# A nanobody interface on a bacterial nucleotidyltransferase domain

Charged side chains are well solvated, and a binder that covers them must compensate for the water it displaces. This was the problem posed by a nucleotidyltransferase domain-containing protein from the Terrabacteria group, at a site where acidic and basic residues lay among hydrophobic ones on neighbouring helices and strands.

The target sequence was: MSATDDILDEVVRRIADQVHPRRVILFGSAARGQQHRDSDFDLLVVMPDGTHRRRTAQYLYAHLGSDRPPVDLVVATETDIELHGDTPGYIYRAALREGKELHAA

The starting nanobody (VHH) was: QVQLAESGGGLVQPGGSLRLSCSASGGTSSIHYNGWYRQAPGKQRELVASIDTSGGIRTNYADSVKGRFTISRDNVEKRVYLEMNNLKPEDTAVYYCNAKGVFSSYWGQGTQVTVSS

Computed backbone of the complex, before any changes:
């Protein structure tokens, strides 16, 4: 049993319960198998159109709790992903190409 | 901790169909891979079909089942299905579901599929 998978599951579950995203995608070093004990979880949170991205991220940072490894949140809308998901230089592209989708609604 | 349970196996005539289901409980929000494997007596366990959400949703099928079997996933009900059509005696095996978290792998107990006239 991996304690890291338990922690990741808990974070993703809380995001899903709090803001009801369409998708949650793990990317970065953890998704590439390069996780260190001190590394952040990089998460792309895809929300329905009409969602205020910055306010959603601020809400999540305030409500995910303090006794967890740090998370780095990127909040996008479905339209953001449609328009820029394959655009070089955008973090969305890296997340979609390298990431592991852990939640879909 | 993820726990998996298969259902839907049974005895069926050649040409028939079955739908296997795999239910998952526990900490399933770290799962990015679901697979169906099978093992016939005296043979090694082999991949039948998989869904992987790394780099987008990708499915993969063993050559021997392409066009006959379909894997699907219900994220709301936390279930994975294997639709098996046009079954052949060669498909007789114990079928296992597999799920992988980022750092761990989980297996069910298996369900018997027997294709015989």
């Amino acid at each position: 049993m991996s304690a890291t998978d338990d922690i990741l599951d808990e974070v993703v579950r809380r995001i899903a319960d709090q803001v009801h995203p369409r998708r949650v995608i793990l990317f970065g070093s953890a998704a590439r198998g390069q996780q260190h004990r001190d590394s952040d979880f990089d998460l792309l949170v895809v929300m329905p159109d009409g969602t205020h991205r910055r306010r959603t991220a601020q809400y999540l940072y305030a409500h995910l709790g303090s006794d967890r490894p740090p998370v780095d949140l990127v909040v996008a809308t479905e339209t953001d992903i449609e328009l820029h998901g394959d655009t070089p230089g955008y973090i969305y592209r890296a997340a979609l190409r390298e990431g592991k989708e852990l939640h879909a609604a | 901790q993820v726990q998996l349970a298969e259902s839907g196996g049974g005895l069926v005539q050649p040409g028939g169909s079955l739908r296997l289901s795999c239910s998952a409980s526990g900490g399933t929000s770290s799962i990015h891979y679901n697979g169906w494997y099978r093992q016939a007596p005296g043979k090694q366990r082999e991949l039948v079909a998989s869904i992987d959400t790394s780099g987008g949703i990708r499915t993969n099928y063993a050559d021997s089942v392409k066009g006959r079997f379909t894997i699907s996933r219900d994220n709301v009900e936390k279930r994975v299905y294997l639709e098996m059509n046009n079954l052949k005696p060669e498909d007789t095996a114990v079928y296992y579901c597999n799920a992988k978290g980022v750092f761990s792998s989980y297996w069910g107990q298996g369900t018997q599929v027997t294709v015989s006239s």

Each mutant was made from, and compared with, the working design, meaning the best sequence up to that point. Residues are numbered sequentially along each chain, not by an antibody scheme. All structures and effects described here were predicted computationally, and none was checked by experiment.

## The CDR1 loop

The first mutation, Ser30Glu, replaced a serine whose contacts were unknown, because the starting nanobody could not be placed reliably on the target. The mutant was predicted to bind worse. Its placement was also uncertain, so repulsion by the target's acidic residues was only a conjecture.

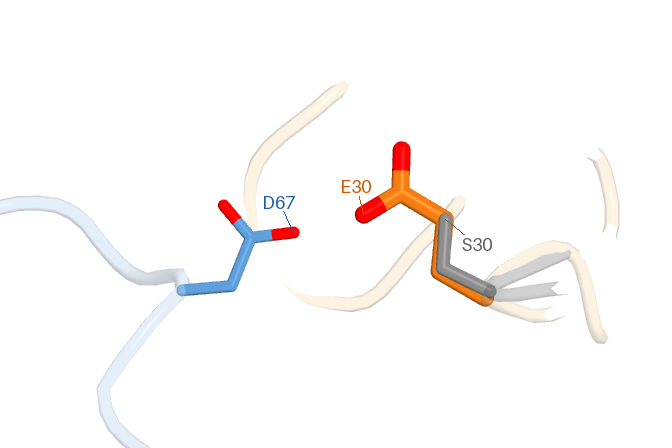
Ser30Glu near target Asp67, with the old binder overlaid on the new pose, the old side chain in gray, the new one in orange and the target in blue. Each close-up shows one of several predicted models, with close polar atoms joined by dashes; the text follows the consensus of the predictions, so the two can differ.

Ser29Asp altered the adjacent serine, likewise without assignable partners. The predicted effect was negative. No dependable pose emerged to explain it, although both results suggested that negative charge did not suit this loop.

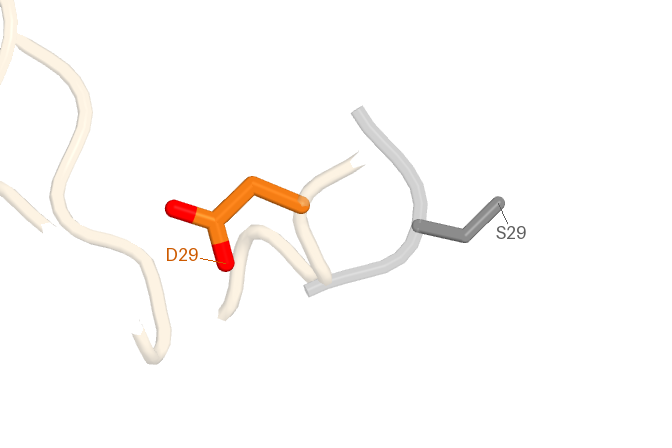
Ser29Asp, with the old binder overlaid on the new pose and no target residue near enough to draw.

Ser29Tyr placed an aromatic ring at the same position. It was predicted to stabilize the complex greatly, and the mutant became the working design. The nanobody now adopted a defined pose, with Tyr29 lying against target Asp9, Val12, Arg13, Ala16 and His103 and its backbone hydrogen-bonded to Asp9. The ring probably anchored the loop by spanning helix and strand, a surface too broad for serine or aspartate.

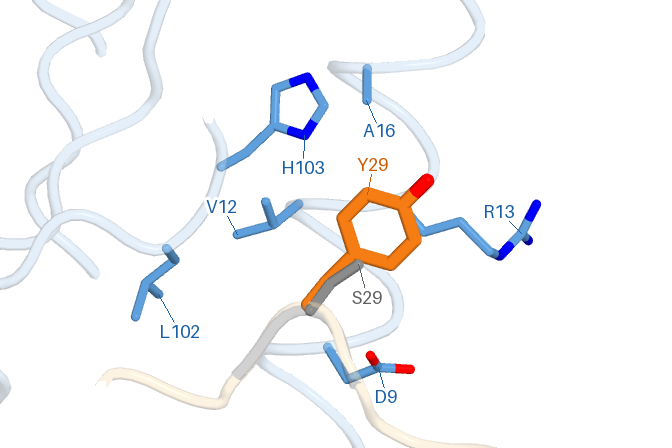
Ser29Tyr among target Asp9, Val12, Arg13, Ala16 and His103.

Tyr29Leu exchanged that ring, with its helix and strand contacts, for a branched aliphatic group. The mutant was predicted to bind far worse, and its pose became uncertain. Hydrophobicity alone was apparently insufficient here.

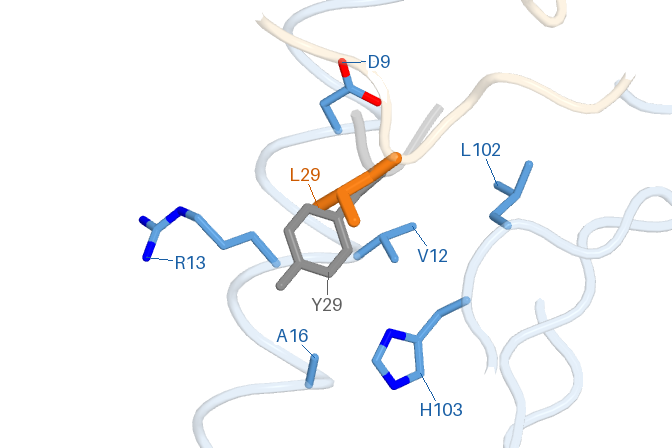
Tyr29Leu among target Asp9, Val12, Arg13, Ala16 and His103.

Ser30Thr added a methyl group to a residue resting against target Asp5 and Asp9. It was predicted to destabilize the complex severely. Thr30 also reached target Leu8, and binder Val102 met Leu8 and Leu26, but binder Thr53 lost its main-chain hydrogen bond with target Glu101. The branched side chain may have nudged the nanobody away from that strand.

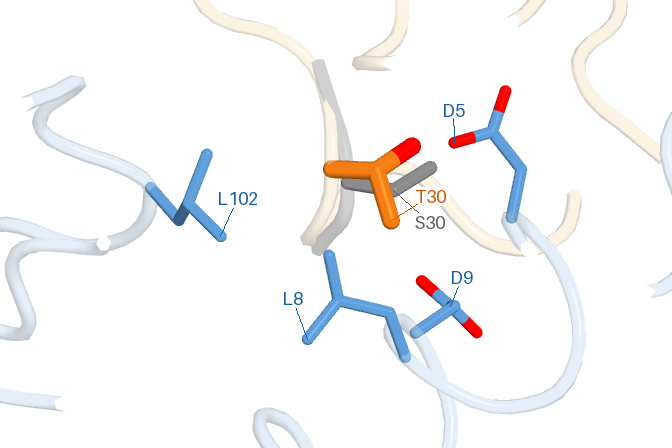
Ser30Thr beside target Asp5, Leu8, Asp9 and Leu102.

## CDR3 and its border with CDR1

Ser104Gly removed the side chain from a residue that hydrogen-bonded to target Asp5 through both hydroxyl and backbone. Predicted binding was essentially unchanged, and serine was retained. The backbone bond survived, binder Val102 gained target Leu8 and Leu26, and binder Phe103 traded target Gly33 for Phe41. The hydroxyl seemed dispensable, unless the new packing offset its loss.

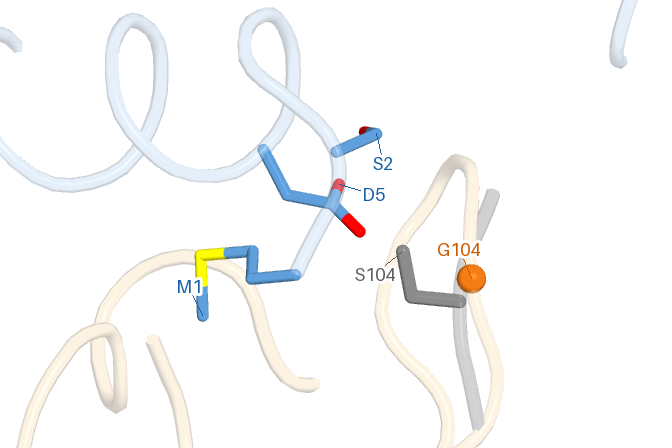
Ser104Gly beside target Met1, Ser2 and Asp5.

His32Arg replaced an imidazole that lay against target Lys100. The predicted effect was strongly negative. The mutant could not be positioned reliably, perhaps because a long cationic side chain was poorly tolerated beside the lysine.

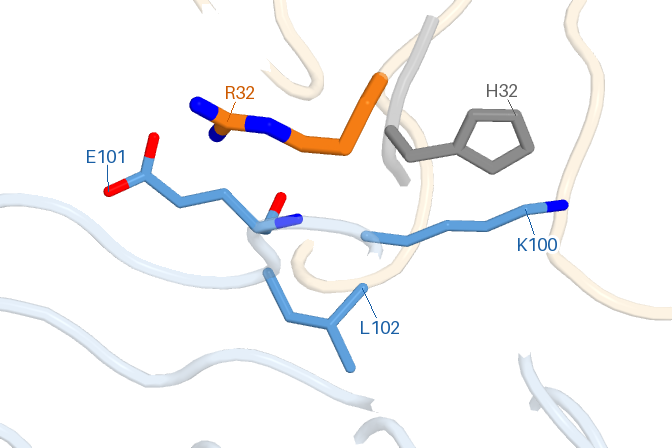
His32Arg beside target Lys100, Glu101 and Leu102.

Val102Phe enlarged a residue whose backbone bonded to target Asp5. The mutant was predicted to bind much worse and had no well-defined pose. The ring may have been too bulky for the space near target Leu8 and Leu26.

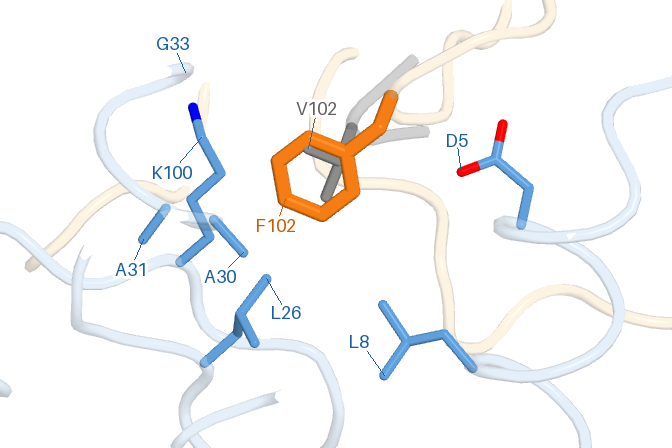
Val102Phe among target Asp5, Leu8, Leu26 and Lys100.

His32Tyr substituted a phenol for the imidazole next to target Lys100. This mutant was predicted to bind better and became the working design. Tyr32 kept the lysine contact, binder Ser30 gained target Leu8, and binder Val102 gained Leu8 and Leu26. Meanwhile, binder Phe103 left target Gly33, and the Ser104 hydroxyl released target Asp5. A neutral ring plausibly suited the lysine's methylene chain and charge, as arginine would not.

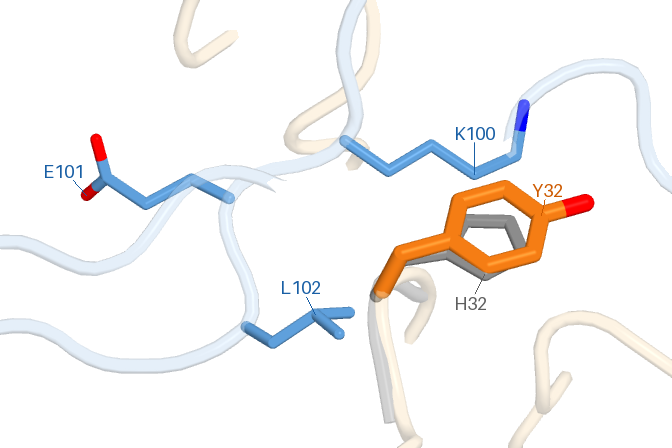
His32Tyr beside target Lys100, Glu101 and Leu102.

Ser30Thr was repeated in this background, where serine already touched target Asp5, Leu8 and Asp9. It was predicted to destabilize the complex. Threonine found no new partners, and although binder Ser104 regained its bond to target Asp5, the Val102 backbone lost its own. In both backgrounds, branching here appeared to cost a main-chain hydrogen bond elsewhere.

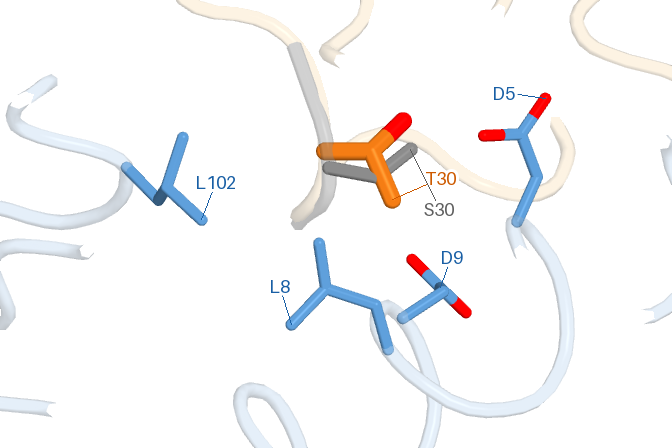
Ser30Thr in the Tyr32 background, beside target Asp5, Leu8, Asp9 and Leu102.

Phe103Tyr added a hydroxyl to a residue that contacted target Thr4, Asp5, Gln35 and Phe41 and bonded to Asp5 through its backbone. Predicted binding was far worse. Tyr103 kept only the packing against Thr4 and Asp5, and binder Ser30 lost target Leu8. The site probably could not accommodate the longer, more polar side chain.

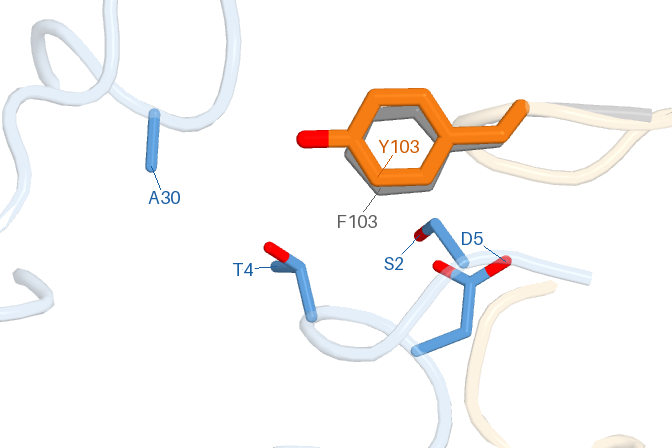
Phe103Tyr near target Ser2, Thr4, Asp5 and Ala30, with the old binder overlaid on the new pose.

Gly101Arg introduced a side chain where glycine only grazed target Asp5. The predicted effect was positive, and the mutation joined the working design. Arg101 lay along Asp5, hydrogen-bonded to its backbone and formed a salt bridge with target Asp6. Binder Ser30 exchanged its Asp5 and Leu8 contacts for hydrogen bonds to target Asp9, binder Val102 left Leu8, and framework Asn75 met target Ala104. Charge complementarity with the acidic helix was the likely benefit.

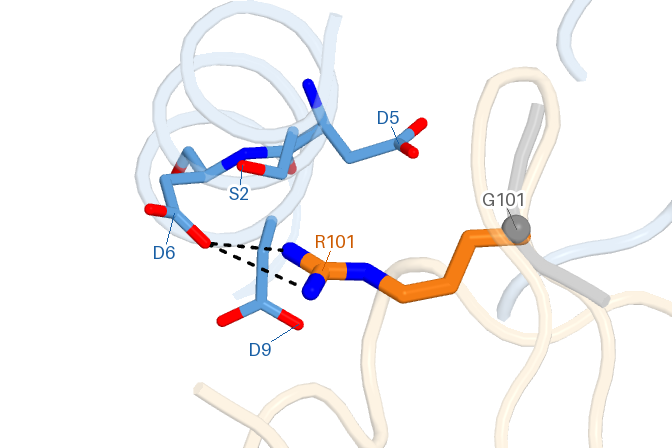
Gly101Arg beside target Ser2, Asp5, Asp6 and Asp9.

Val102Ile lengthened a residue that now engaged only target Asp5, through its backbone. The predicted effect was neutral, so valine stayed. Ile102 preserved that bond and reached target Leu26 and Lys100. There seemed to be room for an extra carbon, though not a phenyl ring, and little reward for filling it.

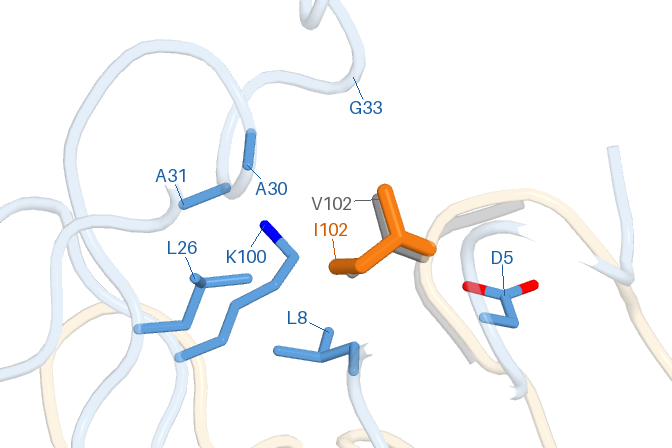
Val102Ile among target Asp5, Leu8, Leu26 and Lys100.

## CDR2 and the target strand

Thr53Pro altered a residue that rested on target Glu101 and bonded to its backbone through both main chain and hydroxyl. It was predicted to destabilize the complex greatly. Only the packing remained, and the nanobody shifted. Binder Thr28 and Tyr29 lost their bonds to target Asp9, while new contacts included a salt bridge from binder Arg101 to that aspartate. Proline has neither an amide hydrogen nor a hydroxyl, which probably prevented pairing with the strand.

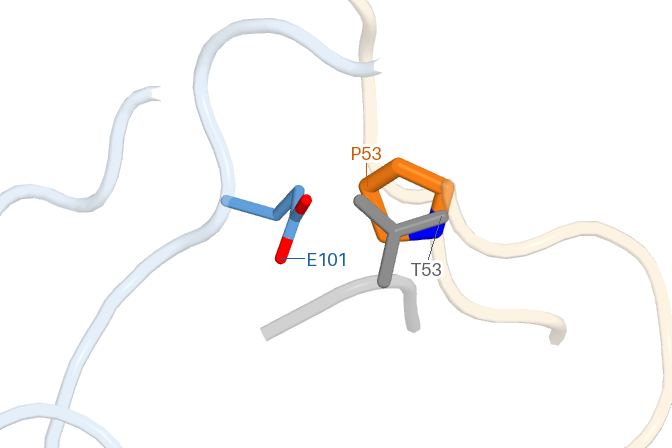
Thr53Pro beside target Glu101, with the old binder overlaid on the new pose.

## Aromatic residues along the target helix

Tyr29Phe removed the hydroxyl from the ring covering target Asp9, Val12, Arg13, Ala16 and His103. The mutant was predicted to bind far worse. Phe29 merely brushed Asp9, binder Ser30 moved to target Leu102, and binder Ser54 lost its bond to target Lys100. The hydroxyl therefore appeared important, but it had no identified hydrogen bond, and the contacts did not explain why.

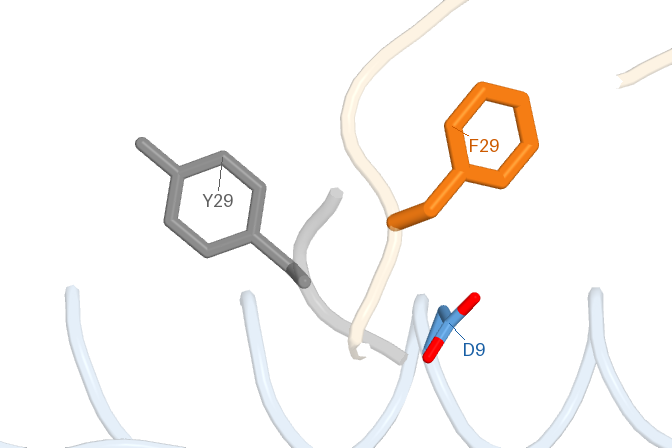
Tyr29Phe near target Asp9, with the old binder overlaid on the new pose.

Phe103Leu replaced a ring that by then touched target Met1, Thr4, Asp5, Gly33 and Gln35. Predicted stability was about the same, and phenylalanine was kept. Leu103 packed only against Thr4 but retained the backbone bond to Asp5. Because Tyr103 had lost that bond, it may have mattered more than extensive ring contact.

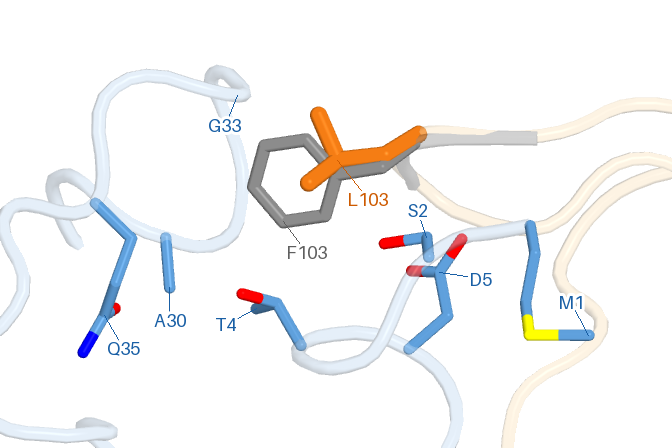
Phe103Leu among target Met1, Thr4, Asp5, Gly33 and Gln35.

## The interface as a whole

The best design combined Ser29Tyr, His32Tyr and Gly101Arg. It had a confidently modelled interface and was predicted to bind far better than the starting nanobody.

Its sequence was: QVQLAESGGGLVQPGGSLRLSCSASGGTYSIYYNGWYRQAPGKQRELVASIDTSGGIRTNYADSVKGRFTISRDNVEKRVYLEMNNLKPEDTAVYYCNAKRVFSSYWGQGTQVTVSS

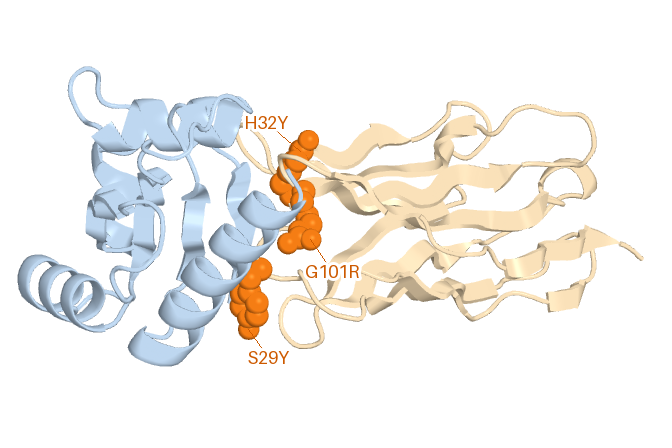
The final complex, with the target pale blue, the binder pale orange and the side chains that differ from the start as orange spheres.

Above all, the predictions favored tyrosine at binder position 29, between the target helix and His103, where neither leucine nor phenylalanine could substitute. They also favored a neutral aromatic, tyrosine, at position 32 against target Lys100, and arginine at 101 beside target Asp5 and Asp6. These side chains accompanied a network of backbone hydrogen bonds, from binder residues 28 to 30 to target Asp9, from 102 to 104 to target Asp5, and from Thr53 and Gly55 to target Glu101 and Gly99. That network was compatible with a small serine at 30, valine or isoleucine at 102, phenylalanine or leucine at 103, and serine or glycine at 104.

The predictions argued against acidic residues at binder positions 29 and 30, branching at 30, arginine at 32, proline at 53, a bulky ring at 102 and a phenol at 103. Additional packing did not appear to repay the loss of the main-chain hydrogen bonds that held the loops against the target.